# Minibinder design against rat C-type lectin domain family 2 member D5

The target was the C-type lectin domain of C-type lectin domain family 2 member D5 from Rattus norvegicus.

Target sequence: VGNKCFYFNEIPSNWTLSQTLCKEQGAELARFDTEEELNFLRRYKGSSGYWFGLHRESSAHPWKWTDNTEYNNSVSIGGDEKHGFLSDNGFSSGRGYIVRKSICRKPNSY

Starting binder sequence: SNYTKEQRKAIRKIEKTMRKNYKALKKRGINPEDLSHMKFGDDDEDSVEVKMDKNGNVDVKGKNEKRIKQALEMLRQLLRFLQQ

Modelled complex:
């Protein structure tokens, strides 16, 4: 976790704008590759929900990361909505136009 | 439907800000469609829904006048942030 560049946008926005704002900083809405990353960020975040980098076309479609690679469902995602946010209970889904804070992740290339 | 006088004033300020900065935001890669639909709050009874069209017109729906005021102020803060 310490060698990964996660950062929090504390100004709430909808999912699409959150991704655009992450991209402006050379990042994307966060993906989580390990349970260690998720547990660290869950402890570090505030009490509200944060958008992260999962989305789907409908409740009947697979979840995908922002680069459109398929999520392997290693952590279950609560709810029947189309966009992922990190809650105190883990991964949840919400309507993308709901305004929430967000988490960005930069690649570790440097 | 009908806005109070205070709400119309706040809405017009947001519309004016959007129209002034439209090209600058687009040039930075912030697509106006990214701002077109926002819902403040998860609860249907206290939520405020804001839609913005291509022309910079703003439509606000909500049942709670205090929540509408809060949502419009949050939106103004977001727009100020985006202009930096």
């Amino acid at each position: 976790v310490g060698n990964k560049c996660f950062y929090f946008n504390e100004i709430p926005s909808n999912w699409t704008l959150s991704q655009t704002l992450c991209k402006e900083q050379g990042a994307e809405l966060a993906r989580f590759d390990t349970e260690e990353e998720l547990n660290f960020l869950r402890r570090y975040k505030g009490s509200s929900g944060y958008w992260f980098g999962l989305h789907r076309e409908s409740s009947a479609h697979p979840w995908k990361w922002t680069d459109n690679t398929e999520y392997n469902n290693s952590v279950s995602i609560g709810g029947d909505e189309k966009h992922g946010f990190l809650s105190d209970n883990g991964f949840s889904s919400g309507r993308g136009y709901i305004v929430r804070k967000s988490i960005c992740r930069k690649p570790n290339s440097y | 439907s009908n806005y109070t006088k205070e709400q119309r004033k706040a809405i017009r300020k947001i519309e004016k800000t959007m129209r002034k900065n439209y090209k600058a935001l687009k040039k930075r890669g912030i697509n106006p469609e990214d701002l077109s639909h926002m819902k403040f709050g998860d609860d249907d009874e206290d939520s405020v829904e804001v839609k913005m069209d291509k022309n910079g017109n703003v439509d606000v729906k909500g049942k709670n006048e205090k929540r509408i005021k809060q949502a419009l102020e949050m939106l103004r803060q977001l727009l100020r942030f985006l202009q930096q």

All structures and outcomes here were computational predictions, not laboratory measurements.

## The paired strand and flanking helices

The first variant combined K39L and F40N and was a far poorer predicted binder than the starting design, which remained the baseline. Binder Lys39 had formed backbone hydrogen bonds with target Tyr97 and Val99, while binder Phe40 rested against Val99. The variant could not be placed reliably on the target. Replacing an aromatic ring with a small amide may have removed hydrophobic support, though neither swap was tested alone.

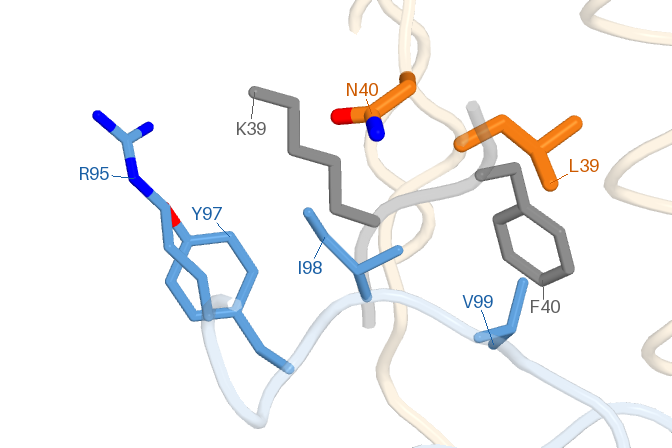
K39L and F40N near target Arg95, Tyr97, Ile98 and Val99, with old side chains gray, new ones orange and target residues blue. Here and below, any dashes link polar atoms that lie close in one sampled model; the text goes by what most predictions agree on, which may be fewer bonds.

H37M with L78I was predicted to impair binding. Binder Met37 preserved the histidine's backbone hydrogen bond to target Asn14 and its contact with target Tyr97. Binder Leu78 had nestled against target Ile11 and Leu17, whereas isoleucine only grazed Ile11 and Pro12. Looser packing may have outweighed a new salt bridge from binder Asp44 to target Arg95.

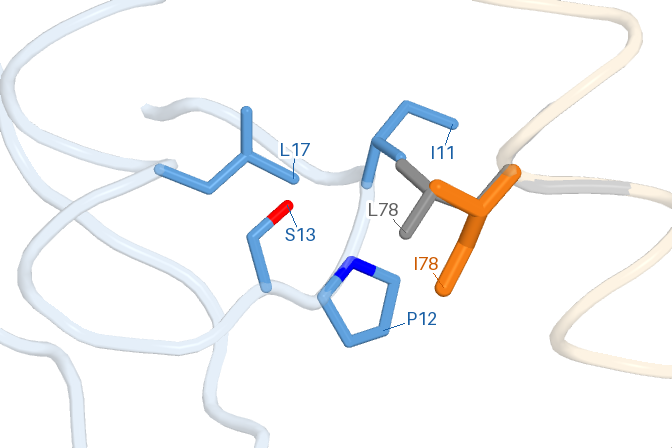
L78I beside target Ile11, Pro12, Ser13 and Leu17.

K5P, R28K and E45P together gave a better predicted binder, which became the baseline. Binder positions 5 and 45 made no lasting target contact before or after, and Lys28 gave up the arginine's salt bridge to target Glu24. However, binder Asp42 and Asp43 gained salt bridges to target Arg95. Proline restricts the backbone, so Pro45 may have positioned this acidic loop, but its contribution was not isolated.

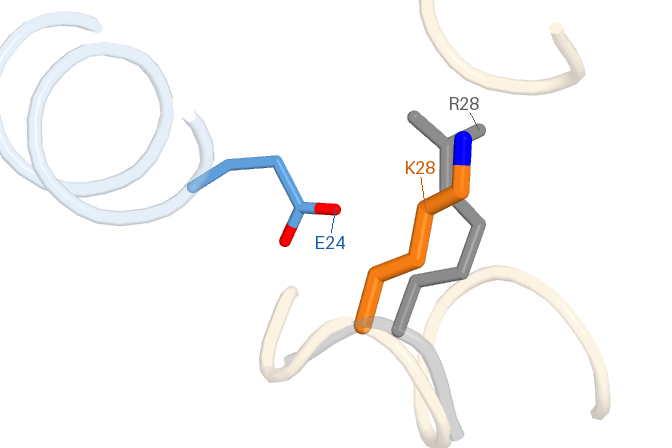
R28K opposite target Glu24.

## The acidic loop and charged rim

The swaps K28H, D43A and L78I were predicted to destabilize the complex greatly. Binder His28 hydrogen-bonded to target Glu24, which lysine had only brushed, but binder positions 42 and 43 both lost their salt bridges to target Arg95. Binder residue 78 shifted from target Ser13 and Leu17 to Leu17 and Leu21, while binder Leu82 lost Leu21. Either the missing charge pairs or the rearranged packing could have been responsible.

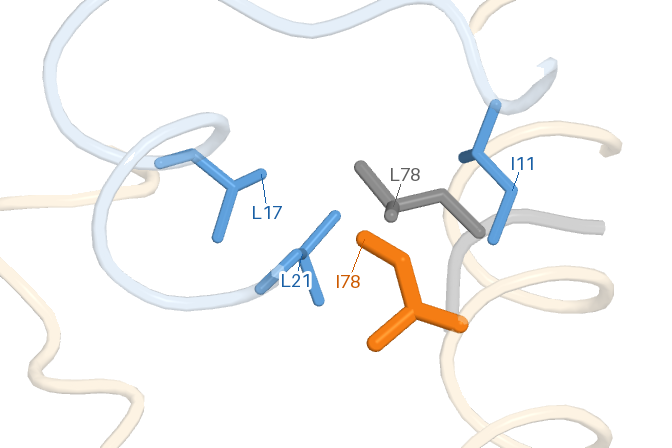
L78I near target Ile11, Leu17 and Leu21, with the old binder superimposed on the new pose.

A variant carrying K28R, G41S and M74R was a poorer predicted binder. Binder Arg28 recovered the salt bridge to target Glu24, but Ser41 lacked the glycine's faint contact with target Ile98, and Arg74 lacked the methionine's packing against target Pro12. Binder Phe81 also parted from target Leu21. The restored bridge apparently did not make up for the other changes.

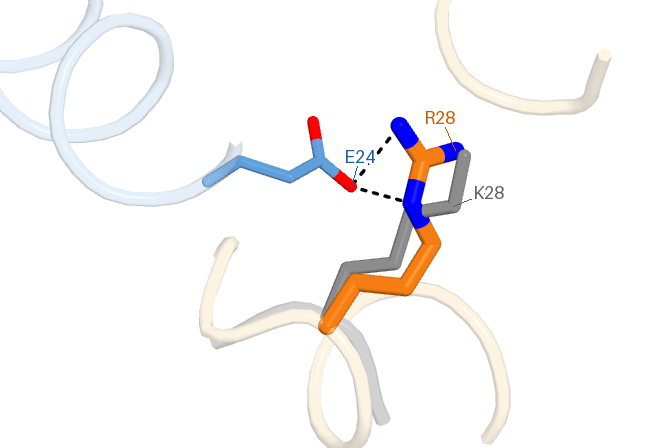
K28R facing target Glu24.

## The central strand and hydrophobic patch

D34N with H37L was predicted to impair binding severely. In the baseline, binder Asp34 and His37 both made backbone hydrogen bonds to target Asn14; the aspartate also bonded to target Thr20, and the histidine lay against target Tyr97. No dependable bound arrangement emerged, so the contacts could not show which swap mattered.

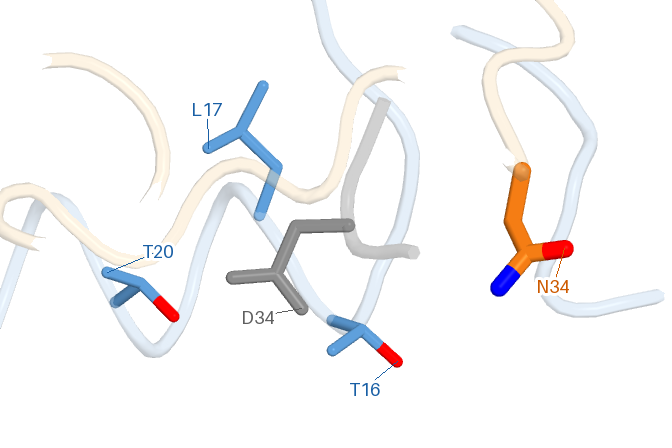
D34N near target Thr16, Leu17 and Thr20, with the variant superimposed on the baseline pose.

Combining H37V, F40Y and F81W produced a much poorer predicted binder. Binder His37 had touched target Tyr97, Phe40 had met target Val99, and Phe81 had covered target Ile11 and Leu21. The variant's placement was uncertain. The larger aromatics may have fitted badly, or valine may have been an inadequate substitute for the histidine ring.

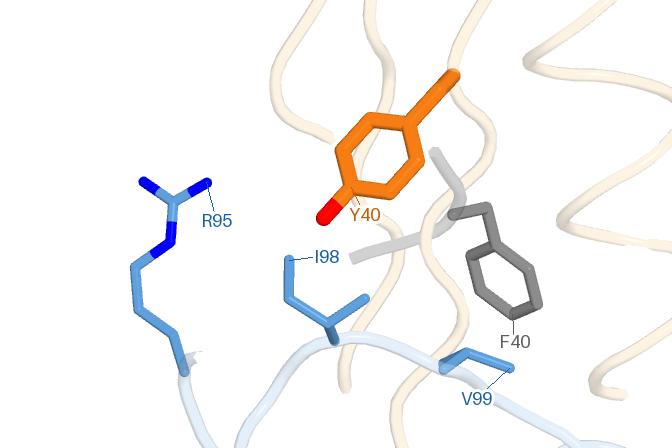
F40Y near target Arg95, Ile98 and Val99, with the variant overlaid on the baseline pose.

K39M and F40L were predicted to destabilize the complex. Binder Met39 kept the backbone pairing and removed a positive charge near target Arg95, while binder Leu40 still reached target Val99. Farther away, binder Phe81 lost target Leu21. The local contacts did not explain the decline, but removing the like charge was evidently insufficient in this combination.

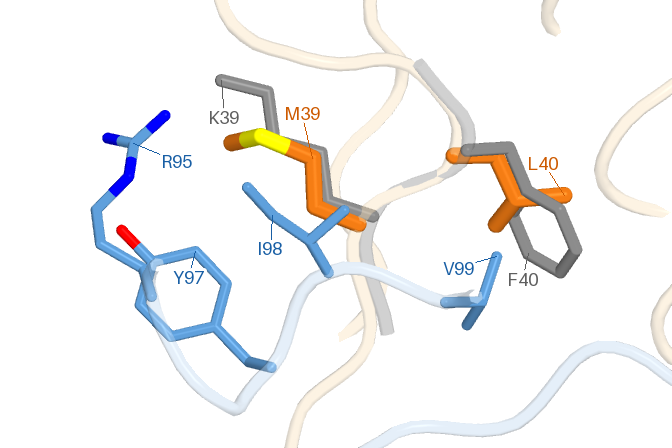
K39M and F40L alongside target Arg95, Tyr97, Ile98 and Val99.

With D43V, L78Y and F81R, the design became a far poorer predicted binder. Valine removed the binder Asp43 charge that had paired with target Arg95. Binder Leu78 and Phe81, which had covered target Ile11, Leu17 and Leu21, gave way to a bulky ring and a charged side chain. These plausibly suited the nonpolar patch poorly, although no reliable complex was available to confirm it.

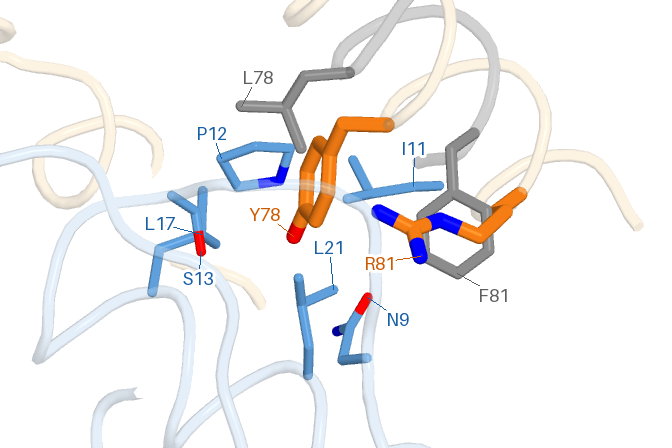
L78Y and F81R near target Ile11, Leu17 and Leu21, with the variant placed in the baseline pose.

The combination of D34L, K39F and M74V was predicted to impair binding sharply. It replaced the binder aspartate that bonded to target Thr20, the lysine lying along target Tyr97 and Ile98, and the methionine against target Pro12. With the variant's position unresolved, the cause remained open.

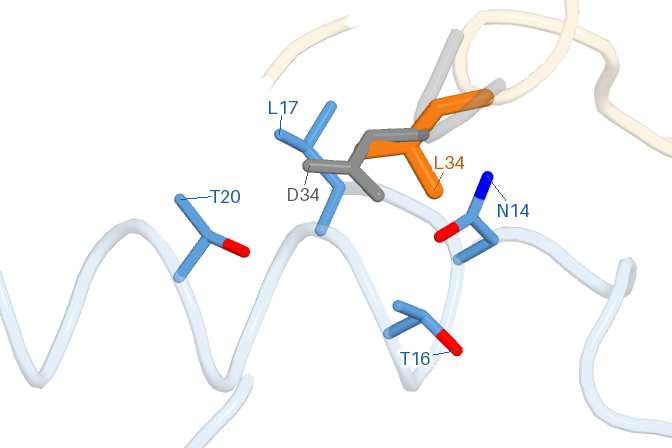
D34L beside target Asn14, Thr16, Leu17 and Thr20.

H37E plus L78N was predicted to destabilize the complex severely. Binder His37 had leaned on target Tyr97, and binder Leu78 on target Ser13 and Leu17. The new contacts could not be assigned with confidence. Glutamate and asparagine are costly to withdraw from water, which may have disfavored them at these packing positions.

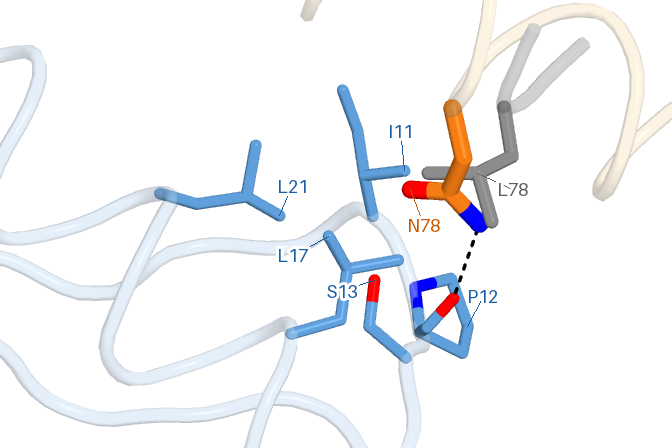
L78N among target Ile11, Pro12, Ser13, Leu17 and Leu21.

## The surroundings of target Arg95

K39Q with M74Q was predicted to improve binding, and this variant became the baseline. Binder Gln39 retained the backbone pairing and the contacts with target Tyr97 and Ile98, without placing a positive charge beside target Arg95. Binder Gln74 let go of target Pro12, while binder Ile30 gained target Leu17. A neutral, polar side chain may have suited position 39 better than lysine or the hydrophobic replacements, but the swaps' effects could not be separated.

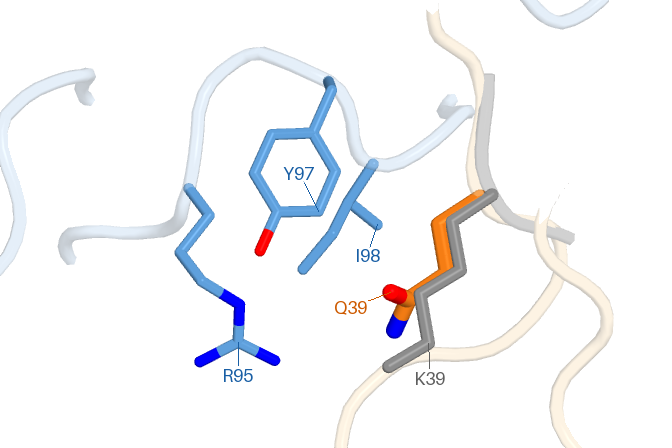
K39Q next to target Arg95, Tyr97 and Ile98.

K20E, D34L and Q39R left predicted binding essentially unchanged and were not kept. Binder position 20 made no steady target contact either way, and Arg39 brought positive charge back near target Arg95. Binder Leu34 kept the backbone bond to target Asn14 and traded the hydrogen bond to target Thr20 for packing across Thr16, Leu17 and Thr20. That packing may have offset the repulsion.

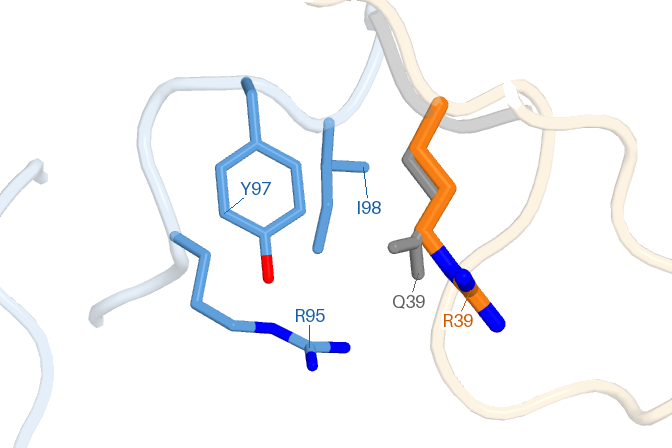
Q39R near target Arg95, Tyr97 and Ile98.

Pairing Q39R with L82F yielded a far poorer predicted binder. Binder Arg39 again sat near target Arg95, and binder Phe82 contacted target Leu17 and Leu21 as leucine had. Binder Asp34, however, lost both target Leu17 and its hydrogen bond to target Thr20. Since the previous variant had tolerated arginine, repulsion alone seemed an incomplete explanation; the larger ring may have disturbed the fit along the target helix.

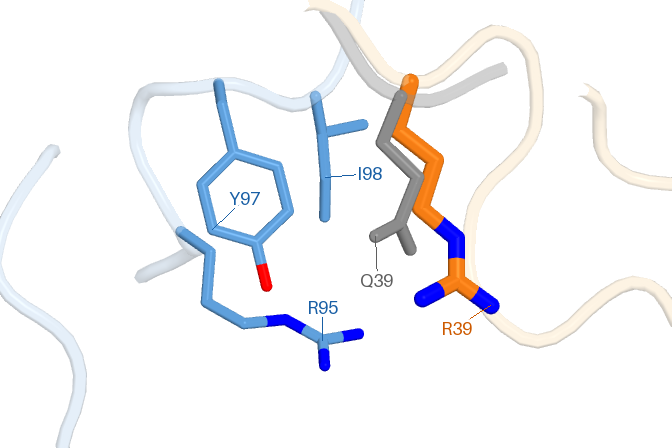
Q39R alongside target Arg95, Tyr97 and Ile98.

The variant with Y22R, D34L and Q39K was predicted to impair binding. Binder position 22 had no persistent target contact with either side chain, and Leu34 packed as it had earlier. Binder Lys39 restored the like charge near target Arg95, and binder Ile30 lost target Leu17. This fitted a preference for glutamine at position 39 without proving it.

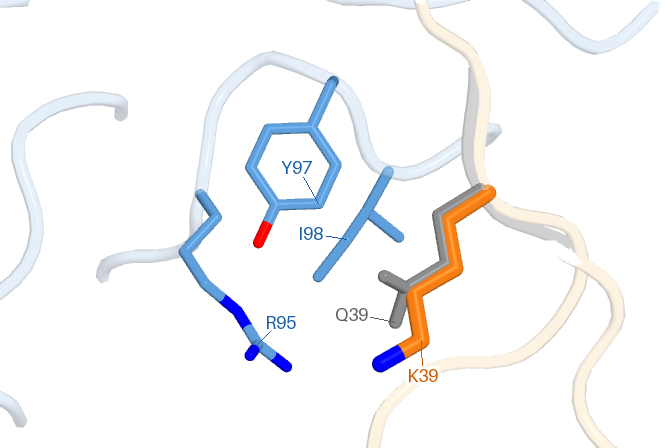
Q39K beside target Arg95, Tyr97 and Ile98.

K28R and D42E made no appreciable difference to predicted binding, so the baseline stood. Binder Arg28 turned a packing contact with target Glu24 into a salt bridge. Binder Glu42 kept the bridge to target Arg100 and touched target Ile98 but no longer paired with Arg95, while binder Ile30 lost target Leu17. The gains and losses may have cancelled.

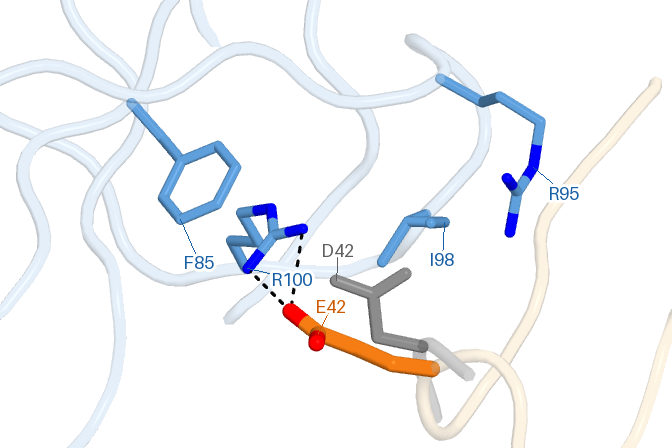
D42E among target Phe85, Arg95, Ile98 and Arg100.

## The interface as a whole

The best design carried K5P, R28K, K39Q, E45P and M74Q. It was a far better predicted binder than the starting design, with a confidently modelled interface.

Final binder sequence: SNYTPEQRKAIRKIEKTMRKNYKALKKKGINPEDLSHMQFGDDDPDSVEVKMDKNGNVDVKGKNEKRIKQALEQLRQLLRFLQQ

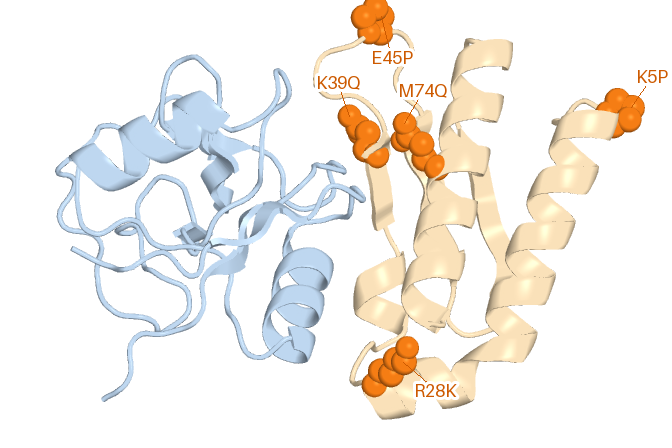
The final complex, with the target pale blue, the binder pale orange and side chains that differ from the start as orange spheres.

The predictions favored a binder strand paired with the backbone of target Tyr97 and Val99, with neutral, polar Gln39 flanked by His37, Met38 and Phe40. Every variant that replaced His37 or Phe40, or made position 39 hydrophobic, fared worse, though always alongside other swaps. Binder position 34 kept its backbone bond to target Asn14 as either aspartate or leucine.

They also favored acidic binder residues at 42 and 43, facing target Arg95 and Arg100, and hydrophobic Leu78, Phe81 and Leu82 over target Ile11, Leu17 and Leu21. Neither a salt bridge to target Glu24 nor packing against target Pro12 appeared essential. On this computed evidence, the changes to avoid were removing the charge of binder Asp43, altering the shape or polarity of those hydrophobic helix residues and, less consistently, putting a positive charge at binder position 39.